# Substitutions in a minibinder against a lobster ferric-chelate reductase-like protein

The binder covered a face of beta strands, rich in aromatic and aliphatic side chains and bordered by more polar loops. That surface belonged to ferric-chelate reductase 1-like 3 from Homarus americanus, and the sequence used may be just one domain of the protein.

Target: MGQRLTVCAVVLISVLSVQGWPGGAPSNICFEGYVPNHGNTVGITNNNYKIEIKRLTNNNFGVELSHPTNSLFRGFLIYPVDITETPIGGGEFTNLDTNTKNFSCNGVSLITHTNNSLKQTVLAEYKTTTTEPAGFKAVVVITDHEDYYILSSLNQ

Starting design, a 64-residue minibinder that lay against it with two helices: MVTREELGEMFEQFFEMMDEMMEALEQAEGEEAEELEREFEEQTSEQLQQMFQAMNQVERAEQQ

Backbone model:
């Protein structure tokens, strides 16, 4: 237990960070080599699942994963993107229910399910700190590994 | 080349890992929790890298 890295999301001035140890977690590799196709969705044949955003306040967005006829799903992964659909940081998901876990990688906040129950809707809030997302992408898993969709709010 | 089915298996593996991590962190305390968080952070970033690279391939294949 020698040294530590100190990571700070927003600094006005100053936190006295006496040491940082290089060689921390390789979390910066999580999107390495990813070059998304703008507006792409996967498994779109007769797929009506959707990921939508709406502004709630200047710095807060509502994010909803749903189906217009309330078809169910077991799993999801949702994350913010810029206009090229590249995962982007500069904010954080908040106000999560017990079916949703927030985690981060390389400064990007992501949410995923905490259990395999059948779900009708995911509602989350995304609070911006430095950068406004252009949209959100989602993986939604219906029942198993062959029955999933990859969705983009930019293509709706 | 990653197939649609193989990508789906990667999603399931990732979700299973997250579920195991959640359970382990709920049981852990103090230094054990800190070490587990670091371990899972590393595993998460490695798995995400593989998943997103695979997503590139499937997304391009279905662009037709």
């Amino acid at each position: 237990m020698g040294q530590r890295l100190t990571v700070c999301a927003v600094v006005l001035i100053s936190v006295l960070s006496v040491q940082g140890w290089p060689g921390g977690a390789p979390s910066n590799i999580c999107f390495e080599g990813y070059v998304p196709n703008h507006g792409n969705t996967v498994g779109i044949t007769n797929n009506n699942y959707k990921i939508e955003i709406k502004r709630l306040t200047n710095n807060n967005f509502g994010v909803e994963l749903s189906h217009p006829t309330n078809s169910l799903f077991r799993g999801f992964l949702i994350y913010p993107v810029d206009i090229t659909e590249t995962p982007i940081g500069g904010g954080e998901f908040t106000n999560l229910d017990t079916n949703t876990k927030n985690f981060s990688c390389n400064g990007v906040s992501l949410i995923t399910h905490t259990n395999n129950s059948l779900k009708q809707t995911v509602l989350a809030e995304y609070k911006t700190t430095t950068t406004e997302p252009a949209g959100f992408k989602a993986v939604v898993v219906i029942t198993d590994h062959e029955d999933y969709y990859i969705l983009s709010s930019l293509n709706q | 080349m990653v197939t649609r089915e193989e990508l789906g298996e990667m999603f399931e593996q990732f979700f299973e890992m997250m579920d195991e991590m959640m359970e382990a962190l709920e049981q852990a305390e103090g230094e054990e929790a800190e070490e587990l968080e670091r371990e899972f952070e590393e595993q998460t970033s490695e798995q995400l890298q593989q998943m997103f690279q695979a997503m590139n391939q499937v997304e391009r294949a279905e662009q037709q």

All structures and binding effects here came from computation rather than experiment. Each design was made from, and compared with, the best one so far, called the parent. Substituted residues are always the binder's, and the residues they contact are the target's. Substitutions came in groups, so explanations are inferences.

1. The first design changed methionine 18 to glutamine, methionine 22 to threonine and asparagine 56 to proline. In the first helix, Met18 had rested on Phe103 and Met22 on Lys101; in the second, Asn56 had hydrogen-bonded to the backbone of Gly33 and Val35. Computed binding went up, and this became the parent. The binder shifted, with Gln18 and Thr22 both hydrogen-bonding to Lys101, while Pro56 lay against Tyr34 and Val35 and made a backbone hydrogen bond to Asn37. Polar partners may have suited the lysine better, though no substitution could be credited alone.

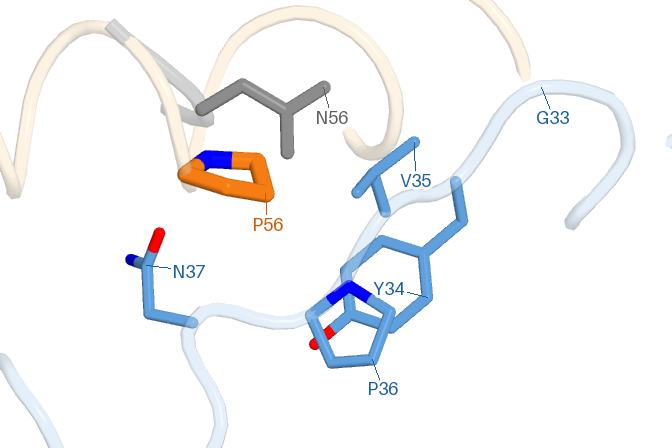
Asparagine 56 to proline near the target's Tyr34, Val35 and Asn37, with the old side chain gray, the new one orange and target residues blue. Throughout, dashed lines are the polar contacts of just the one model drawn; the text goes by what most predictions agree on, which may be fewer bonds.

2. Next came phenylalanine 14 to tyrosine, glutamate 42 to glutamine and threonine 44 to valine. Phe14 had touched Leu77 and Phe103, Thr44 had touched Phe103, and Glu42 had only grazed the target. The design was predicted to bind worse. Tyr14 left Phe103 and hydrogen-bonded to Thr112, and the binder's Phe15 lost Phe76 and Leu77. The new polar contact may have come at the expense of hydrophobic packing.

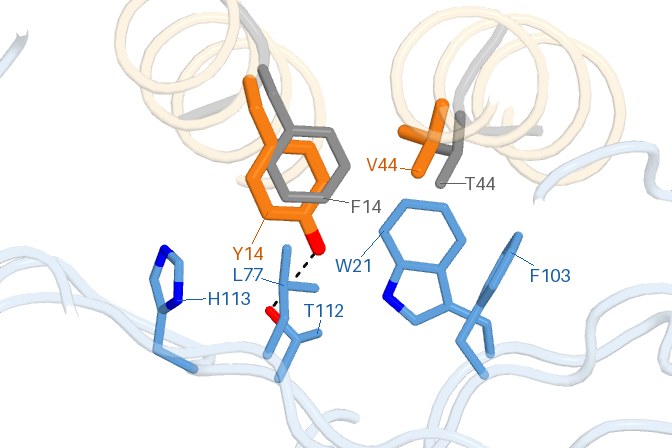
Phenylalanine 14 to tyrosine and threonine 44 to valine near the target's Leu77, Phe103 and Thr112, with the old binder laid onto the new pose.

3. Glutamate 39 to valine and glutamate 46 to valine were combined with proline 56 to glutamate. Glu39 had brushed Cys8, Glu46 had leaned on Trp21, and Pro56 had sat at Tyr34, Val35 and Asn37. Computed binding fell. Neither valine found a firm partner, and Glu56 bonded to the Val35 backbone instead of Asn37. The binder's Glu12, Ser45 and Gln49 also lost hydrogen bonds to the target backbone, suggesting a looser fit.

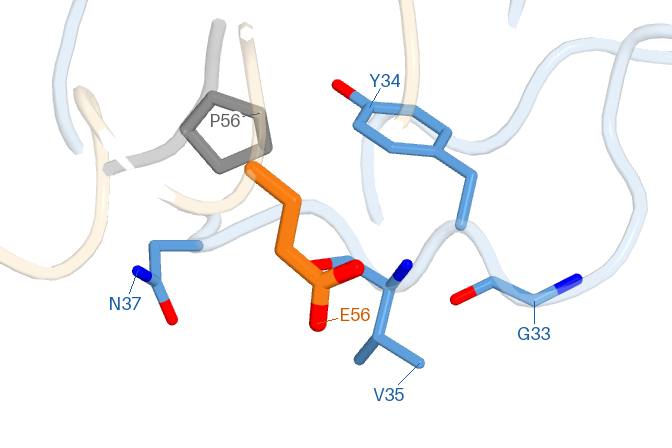
Proline 56 to glutamate beside the target's Tyr34, Val35 and Asn37.

4. This design took glutamate 42 to glutamine, glutamate 46 to aspartate and glutamate 59 to leucine. Glu42 had been marginal and Glu46 had met Trp21, while Glu59 had formed a salt bridge with Lys137. By the model, binding became less likely. Gln42 and Asp46 made no lasting contact. Leu59 touched Asn37, Thr41 and Ile150 but could not pair with the lysine's charge, a plausible cost.

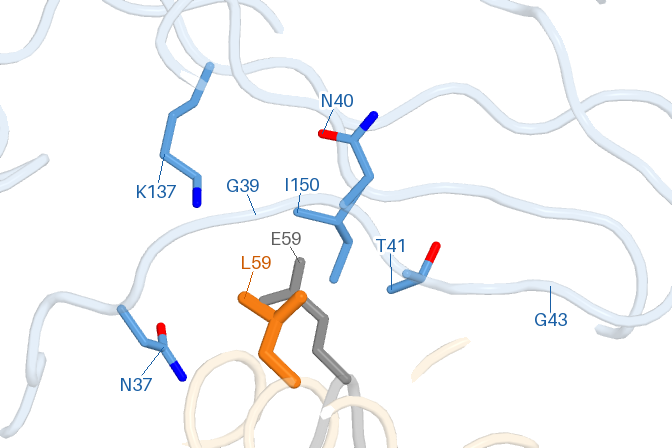
Glutamate 59 to leucine among the target's Asn37, Thr41, Lys137 and Ile150.

5. Phenylalanine 15 to methionine came with glutamate 42 to aspartate and glutamate 59 to asparagine. Phe15 had nestled among Gly75, Phe76, Leu77, His113 and Val141, Glu42 had skimmed Ala25, and Glu59 had paired with Lys137. Predicted binding dropped sharply, and the model could not place the binder reliably. Losing a well-packed ring and a salt bridge together may have weakened both helices' hold.

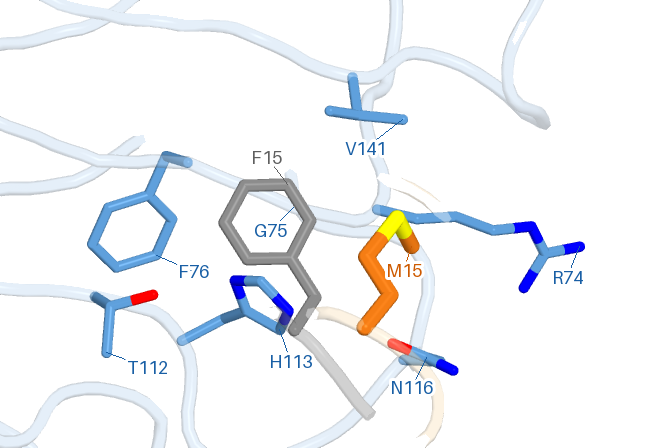
Phenylalanine 15 to methionine near the target's Gly75, Phe76, His113 and Val141.

6. Here the substitutions were arginine 4 to tryptophan, leucine 36 to glutamate and phenylalanine 52 to proline. Arg4 had hydrogen-bonded to Tyr148, Leu36 had scarcely reached Cys8, and Phe52 had packed against Phe31, Tyr34, Tyr79 and Pro87. The set was predicted to be very harmful, leaving no dependable pose. Proline removed a ring from an aromatic cluster and may have bent the helix, although losing the arginine could also have mattered.

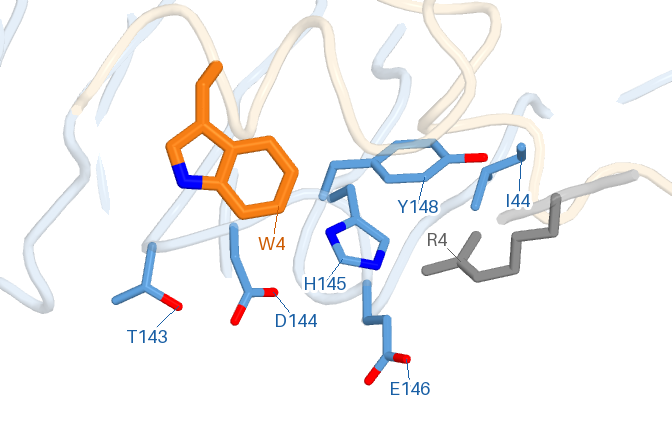
Arginine 4 to tryptophan near the target's Glu146 and Tyr148, with the variant laid onto the parent's pose.

7. Phenylalanine 11 to glutamine was tried with aspartate 19 to glutamate and glutamine 50 to glutamate. Phe11 had covered Val139, Tyr148 and Ile150, Asp19 had met Asn115 and Asn116, and Gln50 had no regular partner. The design was far less likely to bind, by the model, and its position was uncertain. A polar amide was probably a poor cover for the hydrophobic patch under Phe11.

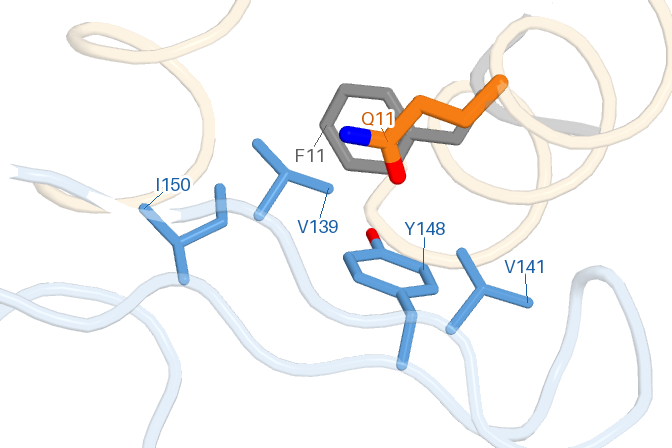
Phenylalanine 11 to glutamine over the target's Val139, Tyr148 and Ile150, with the variant laid onto the parent's pose.

8. Another design changed threonine 22 to aspartate, glutamate 42 to arginine and proline 56 to alanine. Thr22 had contacted Lys101 and Thr114, Glu42 very little, and Pro56 the loop around Tyr34. Computed binding went down. Asp22 gained a salt bridge with Lys101, but Arg42 found no partner, Ala56 lost Val35, and the binder's Phe14 slipped off Leu77. An added charge pair apparently did not make up for thinner packing.

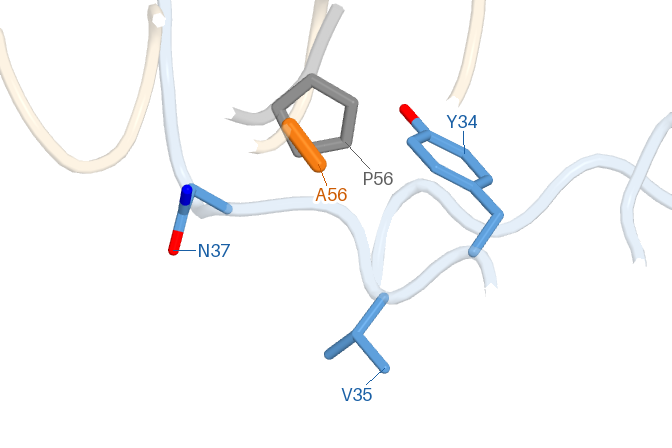
Proline 56 to alanine beside the target's Tyr34, Val35 and Asn37.

9. Phenylalanine 11 to tryptophan joined glutamine 18 to tyrosine and methionine 55 to leucine. Phe11 and Met55 had shared Val139 and Ile150, and Gln18 had bonded to Lys101. The result was predicted to bind much worse. Trp11 moved from Tyr148 and Ile150 toward Leu77 and His113, and Tyr18 abandoned Lys101, while Leu55 kept the methionine's partners. The bulkier rings may have pushed the first helix out of place, as the binder's Phe14 also lost Leu77 and Phe103.

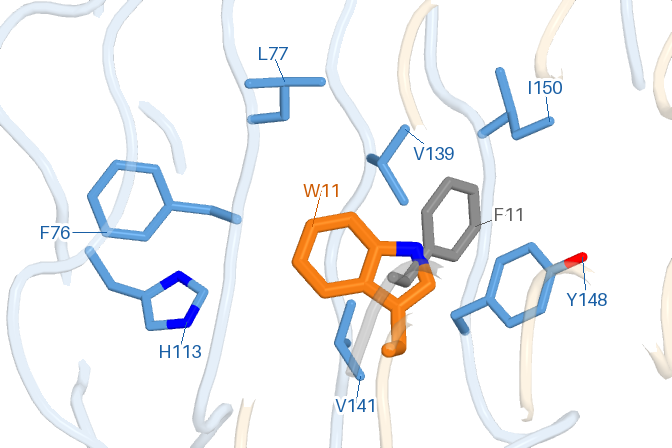
Phenylalanine 11 to tryptophan among the target's Leu77, His113, Val139 and Tyr148.

10. This round brought phenylalanine 15 to glutamine, glutamine 18 to asparagine and glutamate 42 to aspartate. Phe15 had filled the site by Phe76 and His113, Gln18 had reached Lys101, and Glu42 had been peripheral. Computed binding went down steeply. Gln15 hydrogen-bonded to Thr112 and His113, but the shorter Asn18 hardly met Lys101, and the binder's Phe11 left its usual patch. The new hydrogen bonds seemed a poor exchange for the ring's packing.

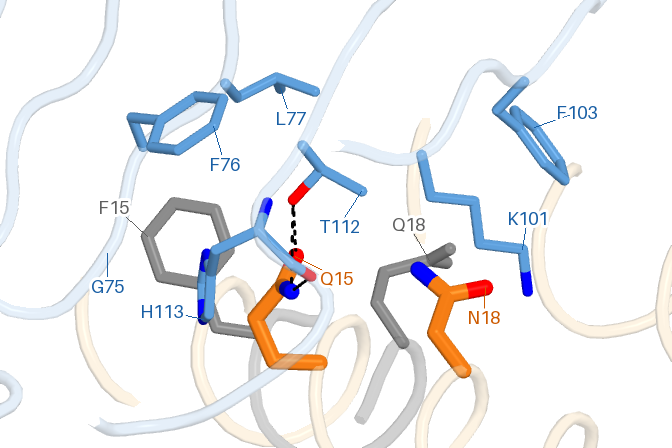
Phenylalanine 15 to glutamine and glutamine 18 to asparagine near the target's Phe76, Lys101, Thr112 and His113.

11. Along the second helix went phenylalanine 52 to glutamine, glutamine 53 to tyrosine and glutamate 62 to tryptophan. Phe52 had occupied the target's aromatic cluster, Gln53 had grazed Gly33, and Glu62 had touched Ile44. The model rated binding much less likely and gave no trustworthy pose. Rings added at the margins apparently could not replace the one removed from the cluster.

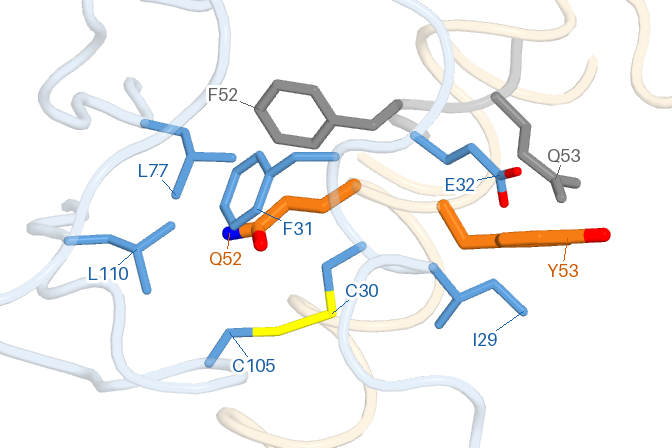
Phenylalanine 52 to glutamine and glutamine 53 to tyrosine near the target's Cys30, Phe31 and Glu32.

12. Serine 45 to glutamine was grouped with glutamine 49 to alanine and glutamine 50 to tryptophan. Ser45 had bonded to the backbone of Pro26 and Ile29, Gln49 to that of Cys30 and Glu32, and Gln50 had been free. These substitutions were predicted to be harmful. In a shifted pose, Gln45 reached Ser104 and Cys105, Trp50 met Val18 and Pro26, and Ala49 still touched the loop but without hydrogen bonds. Either crowding at position 45 or the loss of Gln49's bonds could have contributed.

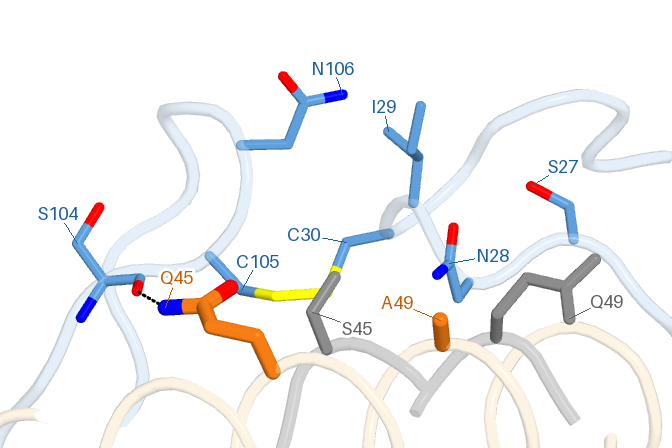
Serine 45 to glutamine and glutamine 49 to alanine near the target's Ile29, Cys30, Ser104 and Cys105.

13. The next design carried arginine 4 to glutamate, glutamate 20 to aspartate and phenylalanine 52 to tyrosine. Arg4 had held Tyr148, Glu20 had no steady contact, and Phe52 had sat by Phe31 and Tyr34. It was predicted to bind far worse, with no reliable placement. The target's acidic Asp144 and Glu146 may have repelled Glu4, or the aromatic cluster may have lacked room for a hydroxyl.

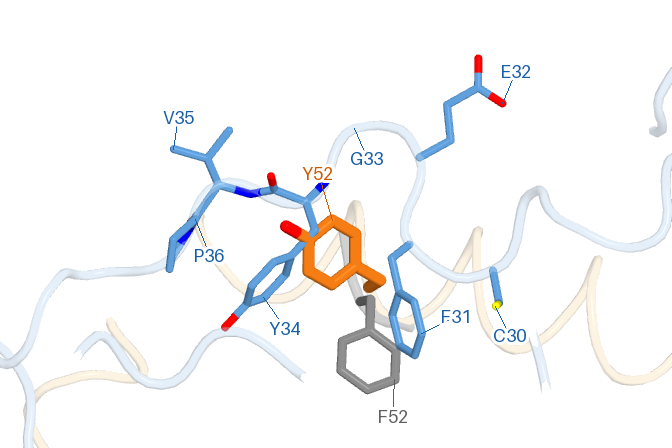
Phenylalanine 52 to tyrosine near the target's Phe31 and Tyr34, with the variant laid onto the parent's pose.

14. Leucine 7 to serine and phenylalanine 11 to arginine were paired with glutamate 62 to aspartate. Leu7 and Phe11 had both packed against Tyr148, and Glu62 against Ile44. Computed binding plunged, and the model settled on no convincing arrangement. Shrinking one hydrophobic side chain and charging its neighbor probably left the patch around Tyr148 poorly covered.

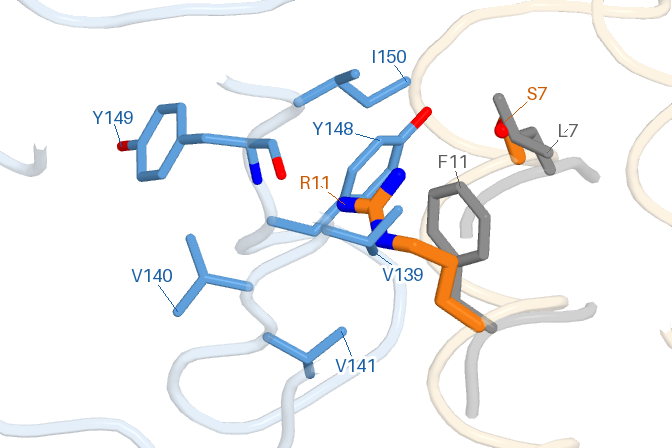
Leucine 7 to serine and phenylalanine 11 to arginine near the target's Val139, Tyr148 and Ile150, with the variant laid onto the parent's pose.

15. Phenylalanine 15 to glutamine returned, now with glutamate 35 to aspartate and glutamate 62 to tyrosine. Phe15 had lain by Phe76 and His113, Glu35 had no consistent partner, and Glu62 had rested on Ile44. Binding was much less likely by the model, which could not position the binder with confidence. The substitution shared with design 10 pointed again to the loss of the Phe15 ring.

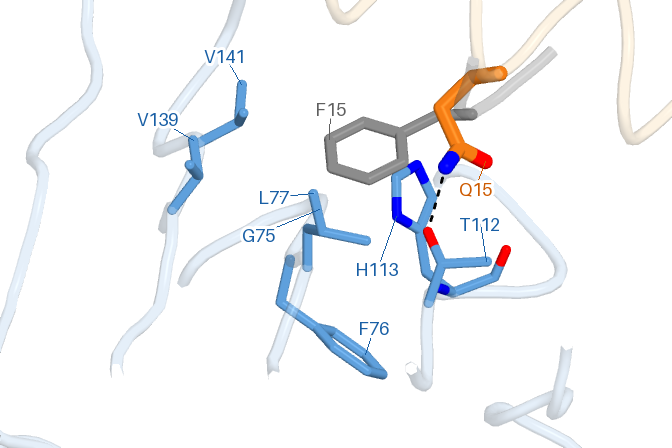
Phenylalanine 15 to glutamine among the target's Phe76, Leu77, His113 and Val141.

16. This design made glutamate 5 to arginine, glutamate 12 to proline and glutamate 46 to leucine. Glu5 had touched His145 near the like-charged Glu146, Glu12 had hydrogen-bonded to His145, and Glu46 had met Trp21. The combination was predicted to be severely harmful, and no clear pose emerged. Proline may have distorted the helix between the binder's Phe11 and Phe15.

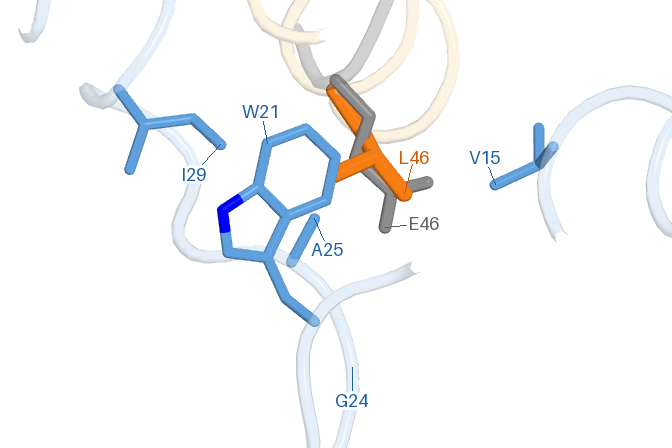
Glutamate 46 to leucine near the target's Trp21 and Ile29, with the variant laid onto the parent's pose.

17. Glutamate 12 to methionine came with serine 45 to alanine and glutamine 63 to arginine. Glu12 had bonded to His145 while sitting near the negative Asp144, Ser45 had bonded to the backbone of Pro26 and Ile29, and Gln63 had touched Thr41. Computed binding rose, making this the new parent. Met12 packed against Asp144 and His145, Ala45 made only light contact, and Arg63 hydrogen-bonded to the backbone of Asn40 and Val42. Relief of charge repulsion and the arginine's reach could each have helped, and the old hydrogen bonds at positions 12 and 45 appeared dispensable.

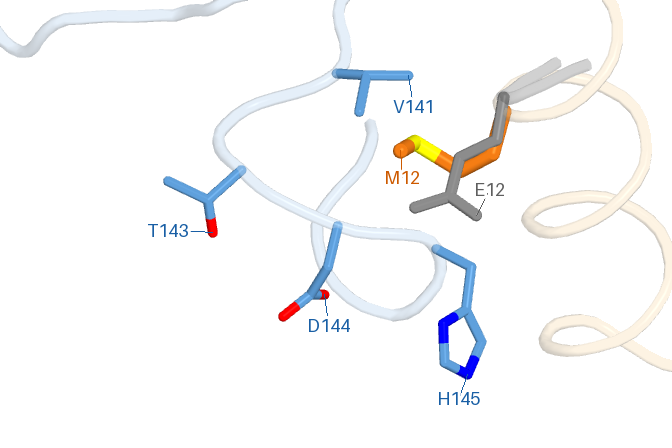
Glutamate 12 to methionine beside the target's Asp144 and His145.

18. That parent received phenylalanine 15 to methionine, arginine 38 to glutamine and phenylalanine 52 to leucine. Phe15 had touched Gly75, Phe76, His113 and Val141, Arg38 nothing steadily, and Phe52 the aromatic cluster. The design was predicted to bind worse. The pose moved, Gln38 met Trp21, Met15 lost Phe76, and Leu52 lost Pro87 while staying in the cluster. Aliphatic side chains seemed to fill these sites less well than flat rings.

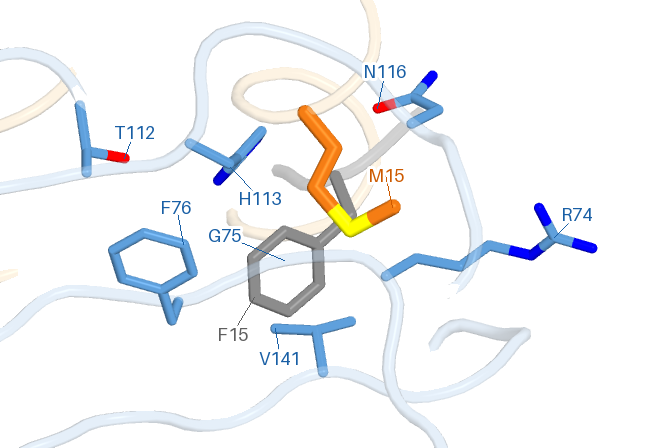
Phenylalanine 15 to methionine near the target's Arg74, Phe76, His113 and Val141.

Design 17 was the best overall, with a confidently modelled interface and far better predicted binding than the start. It kept Gln18, Thr22 and Pro56 from design 1 and added Met12, Ala45 and Arg63.

Its sequence: MVTREELGEMFMQFFEMQDEMTEALEQAEGEEAEELEREFEEQTAEQLQQMFQAMPQVERAERQ

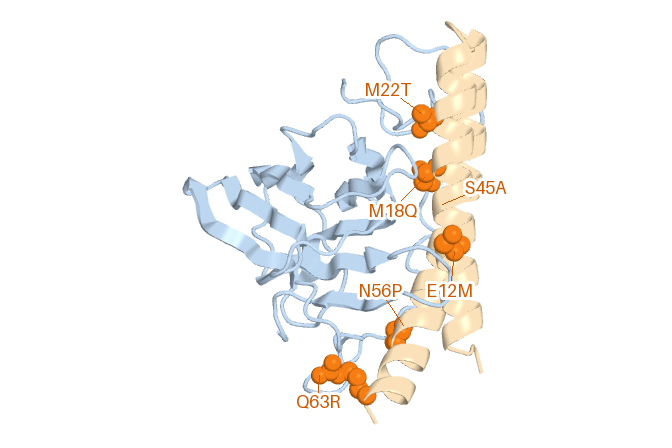
The final complex, with the target pale blue, the binder pale orange and side chains that differ from the start as orange spheres.

The predictions favored a hydrophobic core built on the binder's phenylalanines: Phe11 over the target's Val139, Val141, Tyr148 and Ile150; Phe14 on Leu77 and Phe103; Phe15 by Phe76 and His113; and Phe52 among Phe31, Tyr34, Tyr79 and Pro87. Every design that replaced one of them was predicted to bind worse, though always alongside other substitutions.

Around that core, the model favored side chains matched to the target's polar rim. The binder's Arg4, Gln49 and Arg63 reached target backbone, Gln18 bonded to the target's Lys101, and Glu59 paired with its Lys137. The best design also had an uncharged residue at binder position 12, facing the target's Asp144, a small one at 45, and proline at 56 against the target's Tyr34 and Val35.

The predictions argued against polar or bulkier replacements for the core rings, an acid at binder position 4, losing the charge at 59, and proline at 12 or 52. Extra hydrogen bonds or salt bridges generally did not help computed binding when the core's packing was disturbed.